# Refining a nanobody against an Anopheles (Cellia) DUF4729 protein

The target, a DUF4729 domain-containing protein from Cellia: MQRLKLIRKPTQQQQQQQQQQQKPAASKLTKSNTIAPAHCPQPDCDQILLASNFLQHYLRDHSHLNFIAIEDRETMLFQFEESAFPLNEPFCLGILAYGGREPCRPENRPAAVGYATENQFLPQQYKYLKDFLPVLVMGCRTTRFHEEVAVEVHQQGEERNVSLVFWLLTMSTSVPLLGYLSVSDVLLRHRRRSMVKLRELTNSSSEFPGIGCLSKEWNLLQLQRKEIDVLSHGGTSLIKLEVMIDGPC

The starting nanobody: QVQLQESGGGLVQAGGSLRLSCAASGNTSGIYFRGWYRQAPGKERELVASITRNGRSDYADSVKGRFTISRDNAKNTVYLQMNSLKPEDTAVYYCAASNSVIIFLRSSHTDGFDYWGQGTQVTVSS

In silico complex, binder last:
Amino acid sequence: MQRLKLIRKPTQQQQQQQQQQQKPAASKLTKSNTIAPAHCPQPDCDQILLASNFLQHYLRDHSHLNFIAIEDRETMLFQFEESAFPLNEPFCLGILAYGGREPCRPENRPAAVGYATENQFLPQQYKYLKDFLPVLVMGCRTTRFHEEVAVEVHQQGEERNVSLVFWLLTMSTSVPLLGYLSVSDVLLRHRRRSMVKLRELTNSSSEFPGIGCLSKEWNLLQLQRKEIDVLSHGGTSLIKLEVMIDGPC
Amino acid sequence: QVQLQESGGGLVQAGGSLRLSCAASGNTSGIYFRGWYRQAPGKERELVASITRNGRSDYADSVKGRFTISRDNAKNTVYLQMNSLKPEDTAVYYCAASNSVIIFLRSSHTDGFDYWGQGTQVTVSS
């Protein structure tokens, strides 16, 4: 049985071919296919993303990230330690290729039913994903996430101001999509859970100052230091994040 | 290129203890996660325990409090100390390793570990 595994980097020929095919129909605007260019949210990446090249870019240039094809309401669990990630820099836990409610039937896939854009320029072994919806699972350790307006406590250097936030990014869709994010301890008795609206990728999503804008919406899961300490047993256990996408129907 | 070698399996009476070892060789400097999986006859492979380069560990609910994962950096070896063994712990135990700072599991037990050992049999008699 073949396990999910890391995506290999595309060949030089595939990269050249993919670059030649990055002329999307930018002159055609529809509600479901409105494409605003955005910077890749990965650190030190300067790729301009469109719905058409988004998955190809990640398969080619971010092959170190986990890539998982999933169907509706399938739960994915990510395990990691908080200290593996830098403060105030967004990170990506992985890429989900969401296939819709019944992805074994190509006519039921997101792009085929019309709420997502086709992925172009895919390597041959991944062409079956042309009508799946790519979704990034994002997180950040931040001292800059403030829920209160005007009255902010600046406790620079103190760990109790560190929040851990998670959100889901995707390209424009014609319908709102929901996800569920949950962080739990080993016994699943202590849990912090949020239903989130999938956020659309914008230029602010790829820039560090954009972290502050995350607090303006209900589209994320936020954990304060005390909560993180409980769920990780004071840092001796891994953080366990569950992710599920709940599509239209 | 990483190679993993398990040892320490065998037959033990219920309530007894075993310690499994997993030695890593080759280009191991990039390994971040090490773990133990098990597969009982007729069942799917399941993650039993994992440990990061920094010593953070996690366990399946079925073994928490009885099993302990640990590492010896000088020997490039990861151990699974199994105490209070039960017949349902009978399985082939596999060690695994990954260069990723994130491991993932789907509800169907697919994982993100890149390197695997050959497995060692643990049999717990009643």

The site centres on a target strand that includes Met76 to Phe80. The nanobody's CDR3 pairs with it backbone to backbone and rests side chains on target Phe78, Phe85 and Leu93. CDR1 and CDR2 gather around target Glu81, just beyond the strand, and reach the target segment from Gly235 to Lys240.

Nothing here has been assayed: the structures and all effects on binding are a model's predictions. Numbering is sequential along each chain, with no antibody scheme applied. Each mutant is built on and compared with the current lead, initially the starting nanobody.

## 1. Thr52→Ile/Phe113→Tyr

Thr52→Ile/Phe113→Tyr is predicted to diminish binding sharply. In CDR2, Thr52 hydrogen-bonds to target Glu81, while Phe113 in CDR3 only grazes target Arg3. The mutant cannot be placed reliably. Losing a hydroxyl beside a carboxylate is the likelier culprit, although the two replacements are not separated.

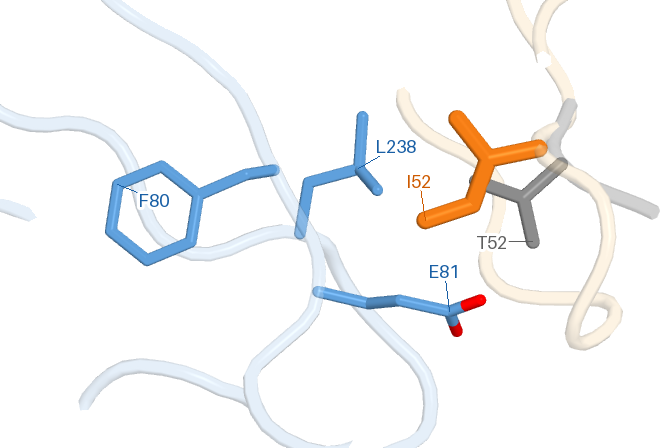
Thr52→Ile, with the mutant laid onto the earlier pose, showing the old side chain in gray, the new in orange, and target Phe80, Glu81 and Leu238 in blue. Dashes in these pictures mark polar contacts in a single prediction; a bond that most other predictions lack is treated as absent in the text.

## 2. Ser57→Asn/Ser108→Asp

With Ser57→Asn/Ser108→Asp, predicted binding is about the same, and the current lead stays. Binder Ser57 brushes target Thr236 and Ser237, whereas Ser108 and both new residues make no lasting contact. Changes elsewhere may cancel out: binder Asp58 gains a hydrogen bond to target Gln79, for example, while binder Ser107 loses its backbone pairing with target Thr75.

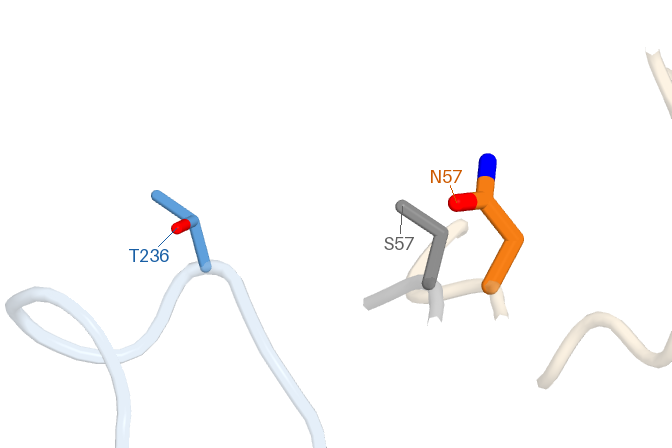
Ser57→Asn beside target Thr236.

## 3. Asp114→Leu

Asp114→Leu is expected to hurt badly. This CDR3 aspartate scarcely reaches target Arg3 and Leu6, yet the mutant has no dependable pose. Such faint contacts do not explain the result; perhaps the aspartate supports the loop's shape.

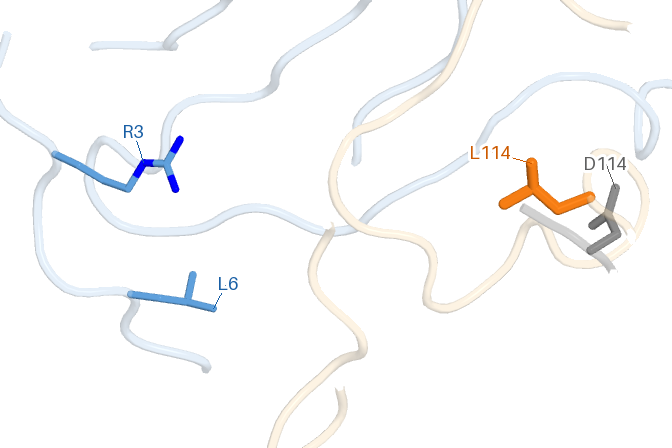
Asp114→Leu near target Arg3 and Leu6.

## 4. Ser57→Thr

The calculation strongly disfavors Ser57→Thr. The serine only skims target Thr236 and Ser237, and with threonine the binding mode becomes uncertain. Since asparagine is tolerated here in mutant 2, size alone seems an unlikely cause. Branching at the β-carbon may suit this stretch of CDR2 poorly.

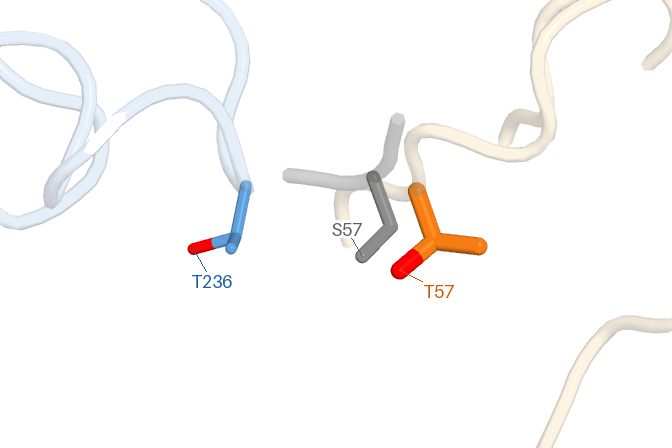
Ser57→Thr next to target Thr236.

## 5. Asp58→Asn/Asp114→Gln

Predicted binding is weaker for Asp58→Asn/Asp114→Gln. Binder Asp58 forms a salt bridge with target Lys240, which a neutral amide cannot reproduce, and no convincing pose emerges. Binder position 114 is already sensitive on its own, however, so either replacement could be responsible.

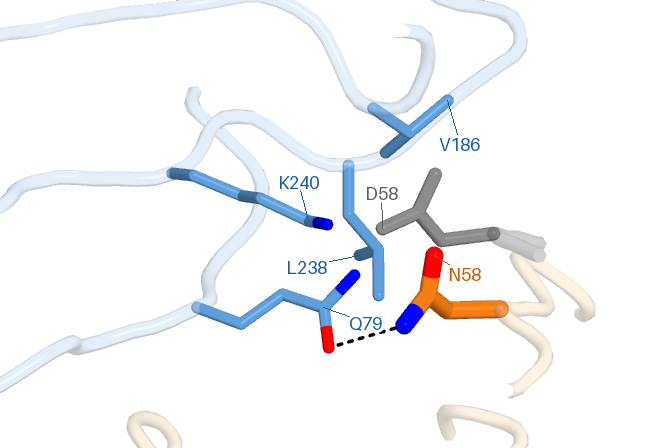
Asp58→Asn among target Gln79, Val186, Leu238 and Lys240.

## 6. Asn54→Arg

Asn54→Arg is predicted to be very harmful. The CDR2 asparagine lies against target Glu81 and hydrogen-bonds to it. Arginine offers a complementary charge, but the mutant finds no trustworthy placement. With binder Tyr32, Thr52 and Arg56 already around that glutamate, there may be room only for a short donor.

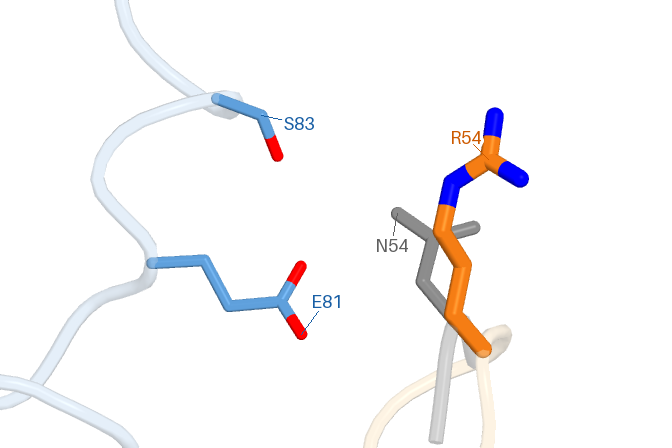
Asn54→Arg with target Glu81 and Ser83.

## 7. Arg56→Tyr/Ser107→Asn

The pair Arg56→Tyr/Ser107→Asn is expected to hurt. Binder Arg56 makes a salt bridge to target Glu81 and a hydrogen bond to the backbone of target Gly235, while binder Ser107 meets target Thr75 through its main chain. The mutant's pose is unresolved. Loss of the arginine's charge is a plausible cause, though it is not tested alone.

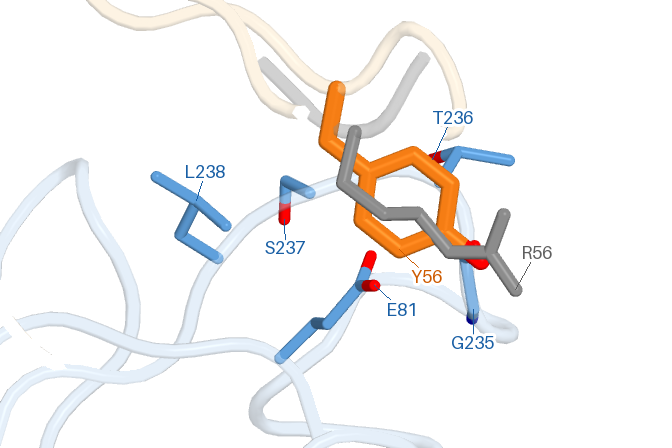
Arg56→Tyr beside target Glu81 and Gly235 through Leu238.

## 8. Thr52→Ser

Thr52→Ser is predicted to boost binding, and this mutant becomes the current lead. Serine keeps the hydrogen bond to target Glu81 without threonine's packing against it, and binder Asp58 now also rests against target Lys240. The hydroxyl appears to be the useful part, and dropping the methyl may ease a crowded polar cluster.

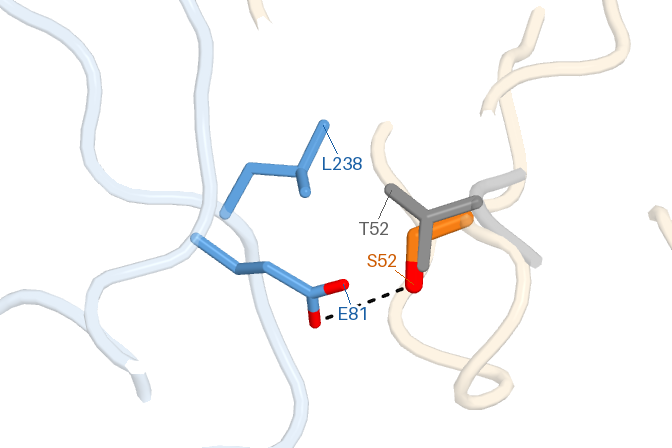
Thr52→Ser with target Glu81 and Leu238.

## 9. Ile103→Leu/Leu105→Ile

The calculation favors Ile103→Leu/Leu105→Ile, and both replacements are carried forward. These CDR3 positions keep their backbone hydrogen bonds to target Gln79 and Leu77, respectively, and each adds packing against Gln79 relative to the current lead.

CDR2 gains as well: Ser50 hydrogen-bonds to target Gln79, and target Leu238 picks up packing from binder Arg56 and backbone pairing with binder Ser57. The exchange may seat both loops better, but neither replacement can be credited alone.

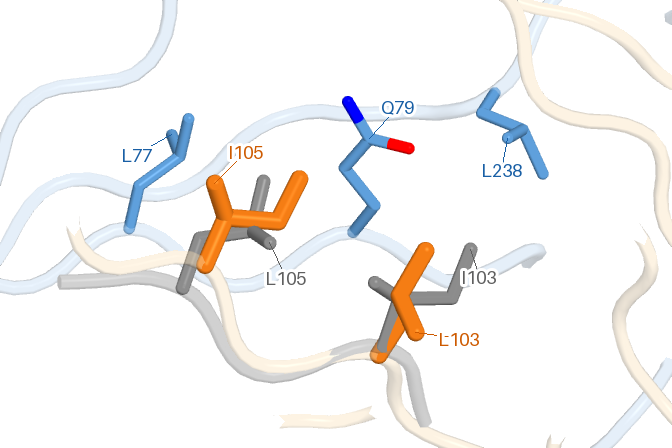
Ile103→Leu/Leu105→Ile alongside target Leu77, Gln79 and Leu238.

## 10. Ser52→Arg/Asp111→Ser

For Ser52→Arg/Asp111→Ser, predicted binding is much weaker. Binder Arg52 forms a salt bridge with target Glu81 and touches target Leu238, but the pose shifts. Binder Tyr32 and Asn54 lose their packing against Glu81, and binder Ser50 loses its bond to target Gln79. In CDR3, position 111 trades packing against target Ile7 for a glancing contact with target Ser63. The new salt bridge apparently cannot repay the combined disruption.

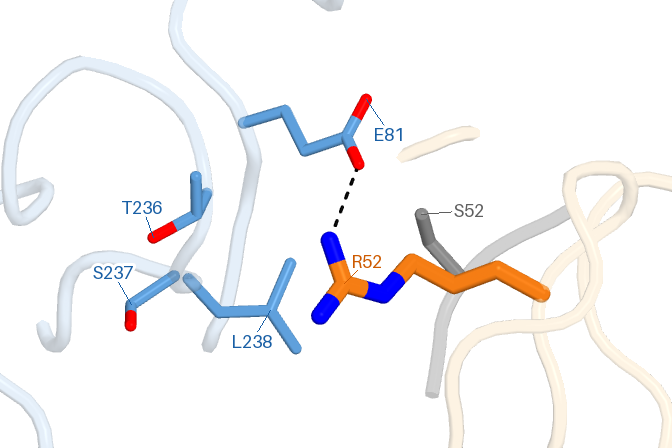
Ser52→Arg among target Glu81, Thr236, Ser237 and Leu238.

## 11. Phe113→Glu/Asp114→Asn

Phe113→Glu/Asp114→Asn is predicted to diminish binding. Both original residues only graze target Lys5. In a shifted pose, binder Glu113 lies against target His64 and binder Asn114 brushes target Asn66. Some packing is gained at target Ala84 and Val186, but CDR2 gives up contacts with target Glu81, Gly235 and Leu238. This end of CDR3 may influence how the whole nanobody sits.

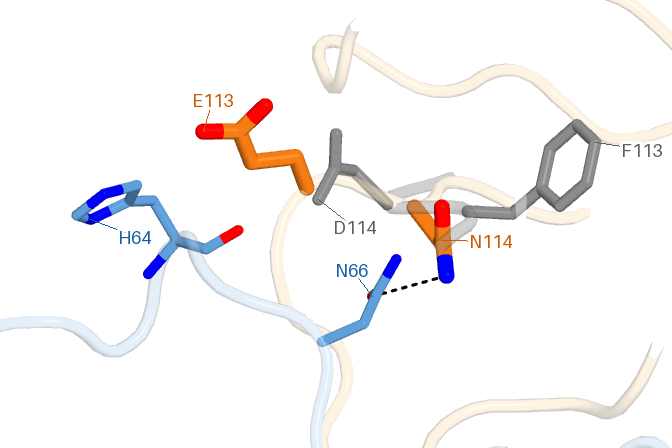
Phe113→Glu/Asp114→Asn near target His64 and Asn66, with the old binder laid onto the new pose.

## 12. Phe104→Met

Phe104→Met is expected to help and joins the current lead. Methionine retains the ring's contacts with target Ile68, Met76 and Phe78, loses Ile7, and adds Asn66 and Phe67. Nearby, binder Val101 moves from target Phe85 to Ala84 and Phe91, and binder Ile102 gains target Phe80. A flexible hydrophobic chain probably follows this surface better than a rigid ring, letting its neighbors settle.

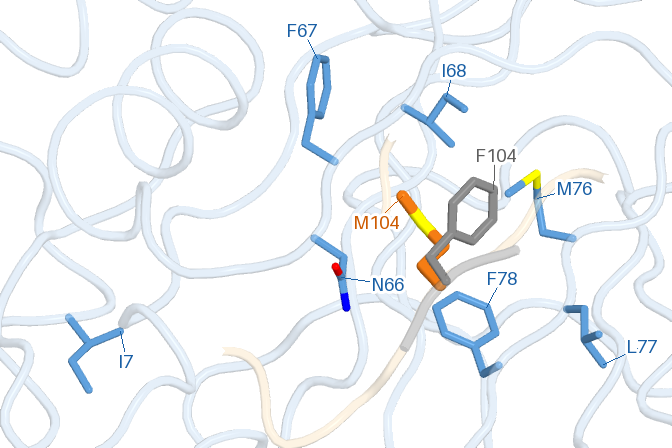
Phe104→Met amid target Ile7, Asn66, Phe67, Ile68, Met76 and Phe78.

## 13. Val101→Pro

Val101→Pro is predicted to be harmless but no real gain, so it is not kept. Valine's packing against target Ala84 and Phe91 gives way to light touches on these and on target Gln79 and Phe80. That packing may matter little, or proline's rigidity may offset its loss.

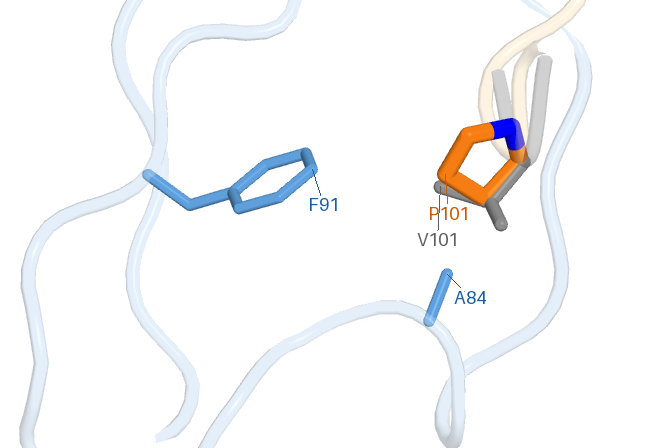
Val101→Pro beside target Ala84 and Phe91.

## 14. Gly55→Lys

Gly55→Lys leaves predicted binding essentially unchanged, and glycine stays. It has no persistent target contact, and lysine only just reaches target Thr236, suggesting that this CDR2 position faces mostly solvent. Binder Ile102 loses its contact with target Phe85 at no evident cost.

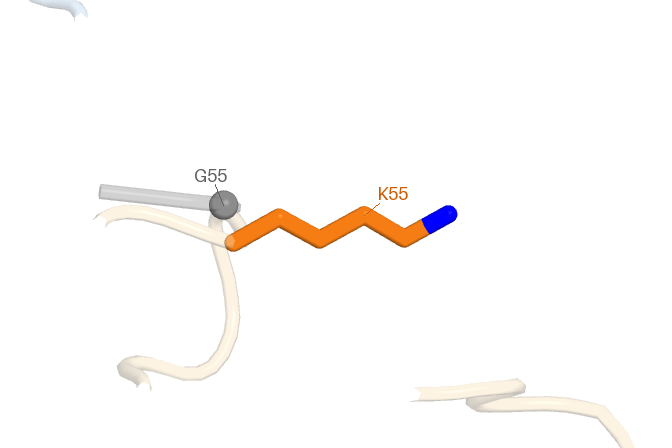
Gly55→Lys, with no target residue close enough to be drawn.

## 15. Ile102→Leu/Asp111→Ala

Ile102→Leu/Asp111→Ala is heavily disfavored by the calculation. Binder Ile102 nestles among target Phe78, Phe80, Phe85, Phe91 and Leu93, and its backbone hydrogen-bonds to target Asn66. Leucine keeps only Phe91 and Leu93. Binder Ala111 loses the aspartate's faint contact with target Ile68, and packing also thins at binder Leu103 and Arg106. A poorer fit in the aromatic patch seems likely, though the alanine may share the blame.

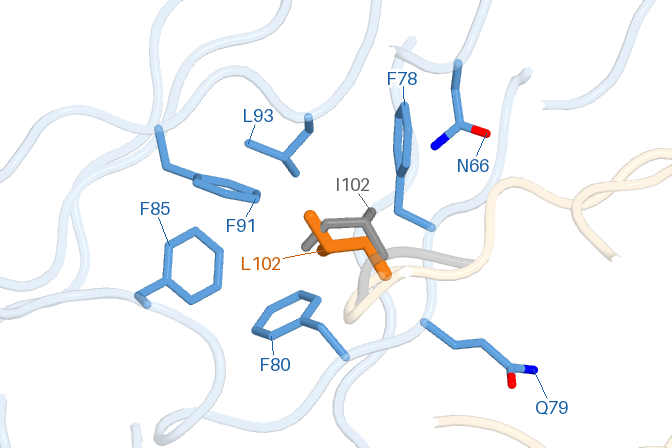
Ile102→Leu among target Asn66, Phe78, Phe80, Phe85, Phe91 and Leu93.

## 16. Phe33→Tyr/Ile105→Leu

Predicted binding is stronger with Phe33→Tyr/Ile105→Leu, and both are kept. In CDR1, Tyr33 rests on target Leu238 just as phenylalanine does. The restored binder Leu105 preserves the backbone pairing with target Leu77 and the packing against Leu77 and Gln79. These unchanged contacts explain neither the gain nor which replacement supplies it.

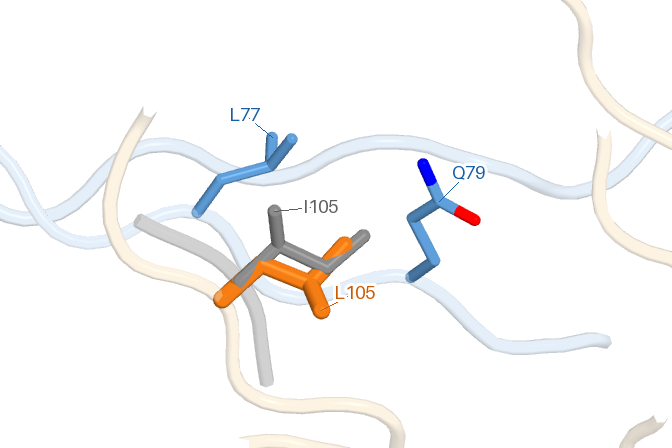
Ile105→Leu beside target Leu77 and Gln79, with the old binder laid onto the new pose.

## The final design and what the target wants

The best design is mutant 16, which differs from the start by Phe33→Tyr/Thr52→Ser/Ile103→Leu/Phe104→Met. Its predicted binding is far stronger than the starting nanobody's, and its interface is modelled with confidence.

The final sequence: QVQLQESGGGLVQAGGSLRLSCAASGNTSGIYYRGWYRQAPGKERELVASISRNGRSDYADSVKGRFTISRDNAKNTVYLQMNSLKPEDTAVYYCAASNSVILMLRSSHTDGFDYWGQGTQVTVSS

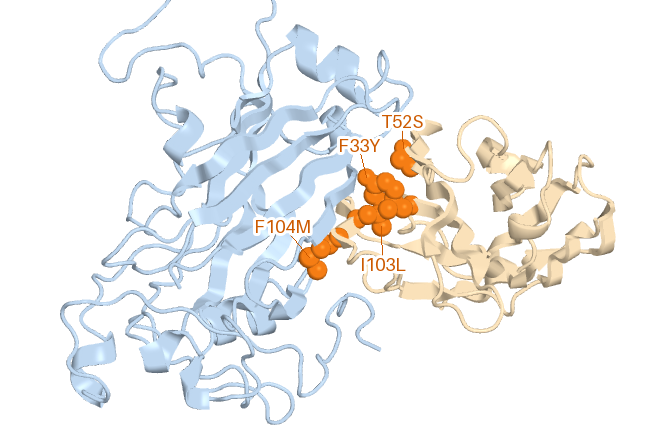
The final complex, with the target in pale blue, the binder in pale orange, and side chains that differ from the start as orange spheres.

The predictions favor a CDR3 that pairs with target Gln79 and Leu77 through the backbone of binder positions 103 and 105, both leucine in the best design. Hydrophobic shape appears to matter alongside that pairing, with binder Ile102 in the target's phenylalanine-rich patch and flexible Met104 against target Ile68, Met76 and Phe78. Farther along, binder Arg106 and Asp111 form salt bridges with target Glu74 and Arg8, respectively.

Around target Glu81, they favor small hydrogen-bond donors at binder positions 52 and 54, supported by Tyr32, with Arg56 supplying the positive charge. An aromatic residue at binder position 33 covers target Leu238, and binder Asp58 complements target Lys240.

Binder positions 55 and 101 tolerate the replacements tried. The predictions argue against arginine at 54, threonine at 57 and leucine at 114, and, less directly because the evidence comes from double mutants, against bulk at 52, leucine at 102 and removing the charges at 56 and 58. They also favor leaving binder Asp114 alone: it hardly meets the target, yet every mutant that replaces it is predicted to bind more weakly.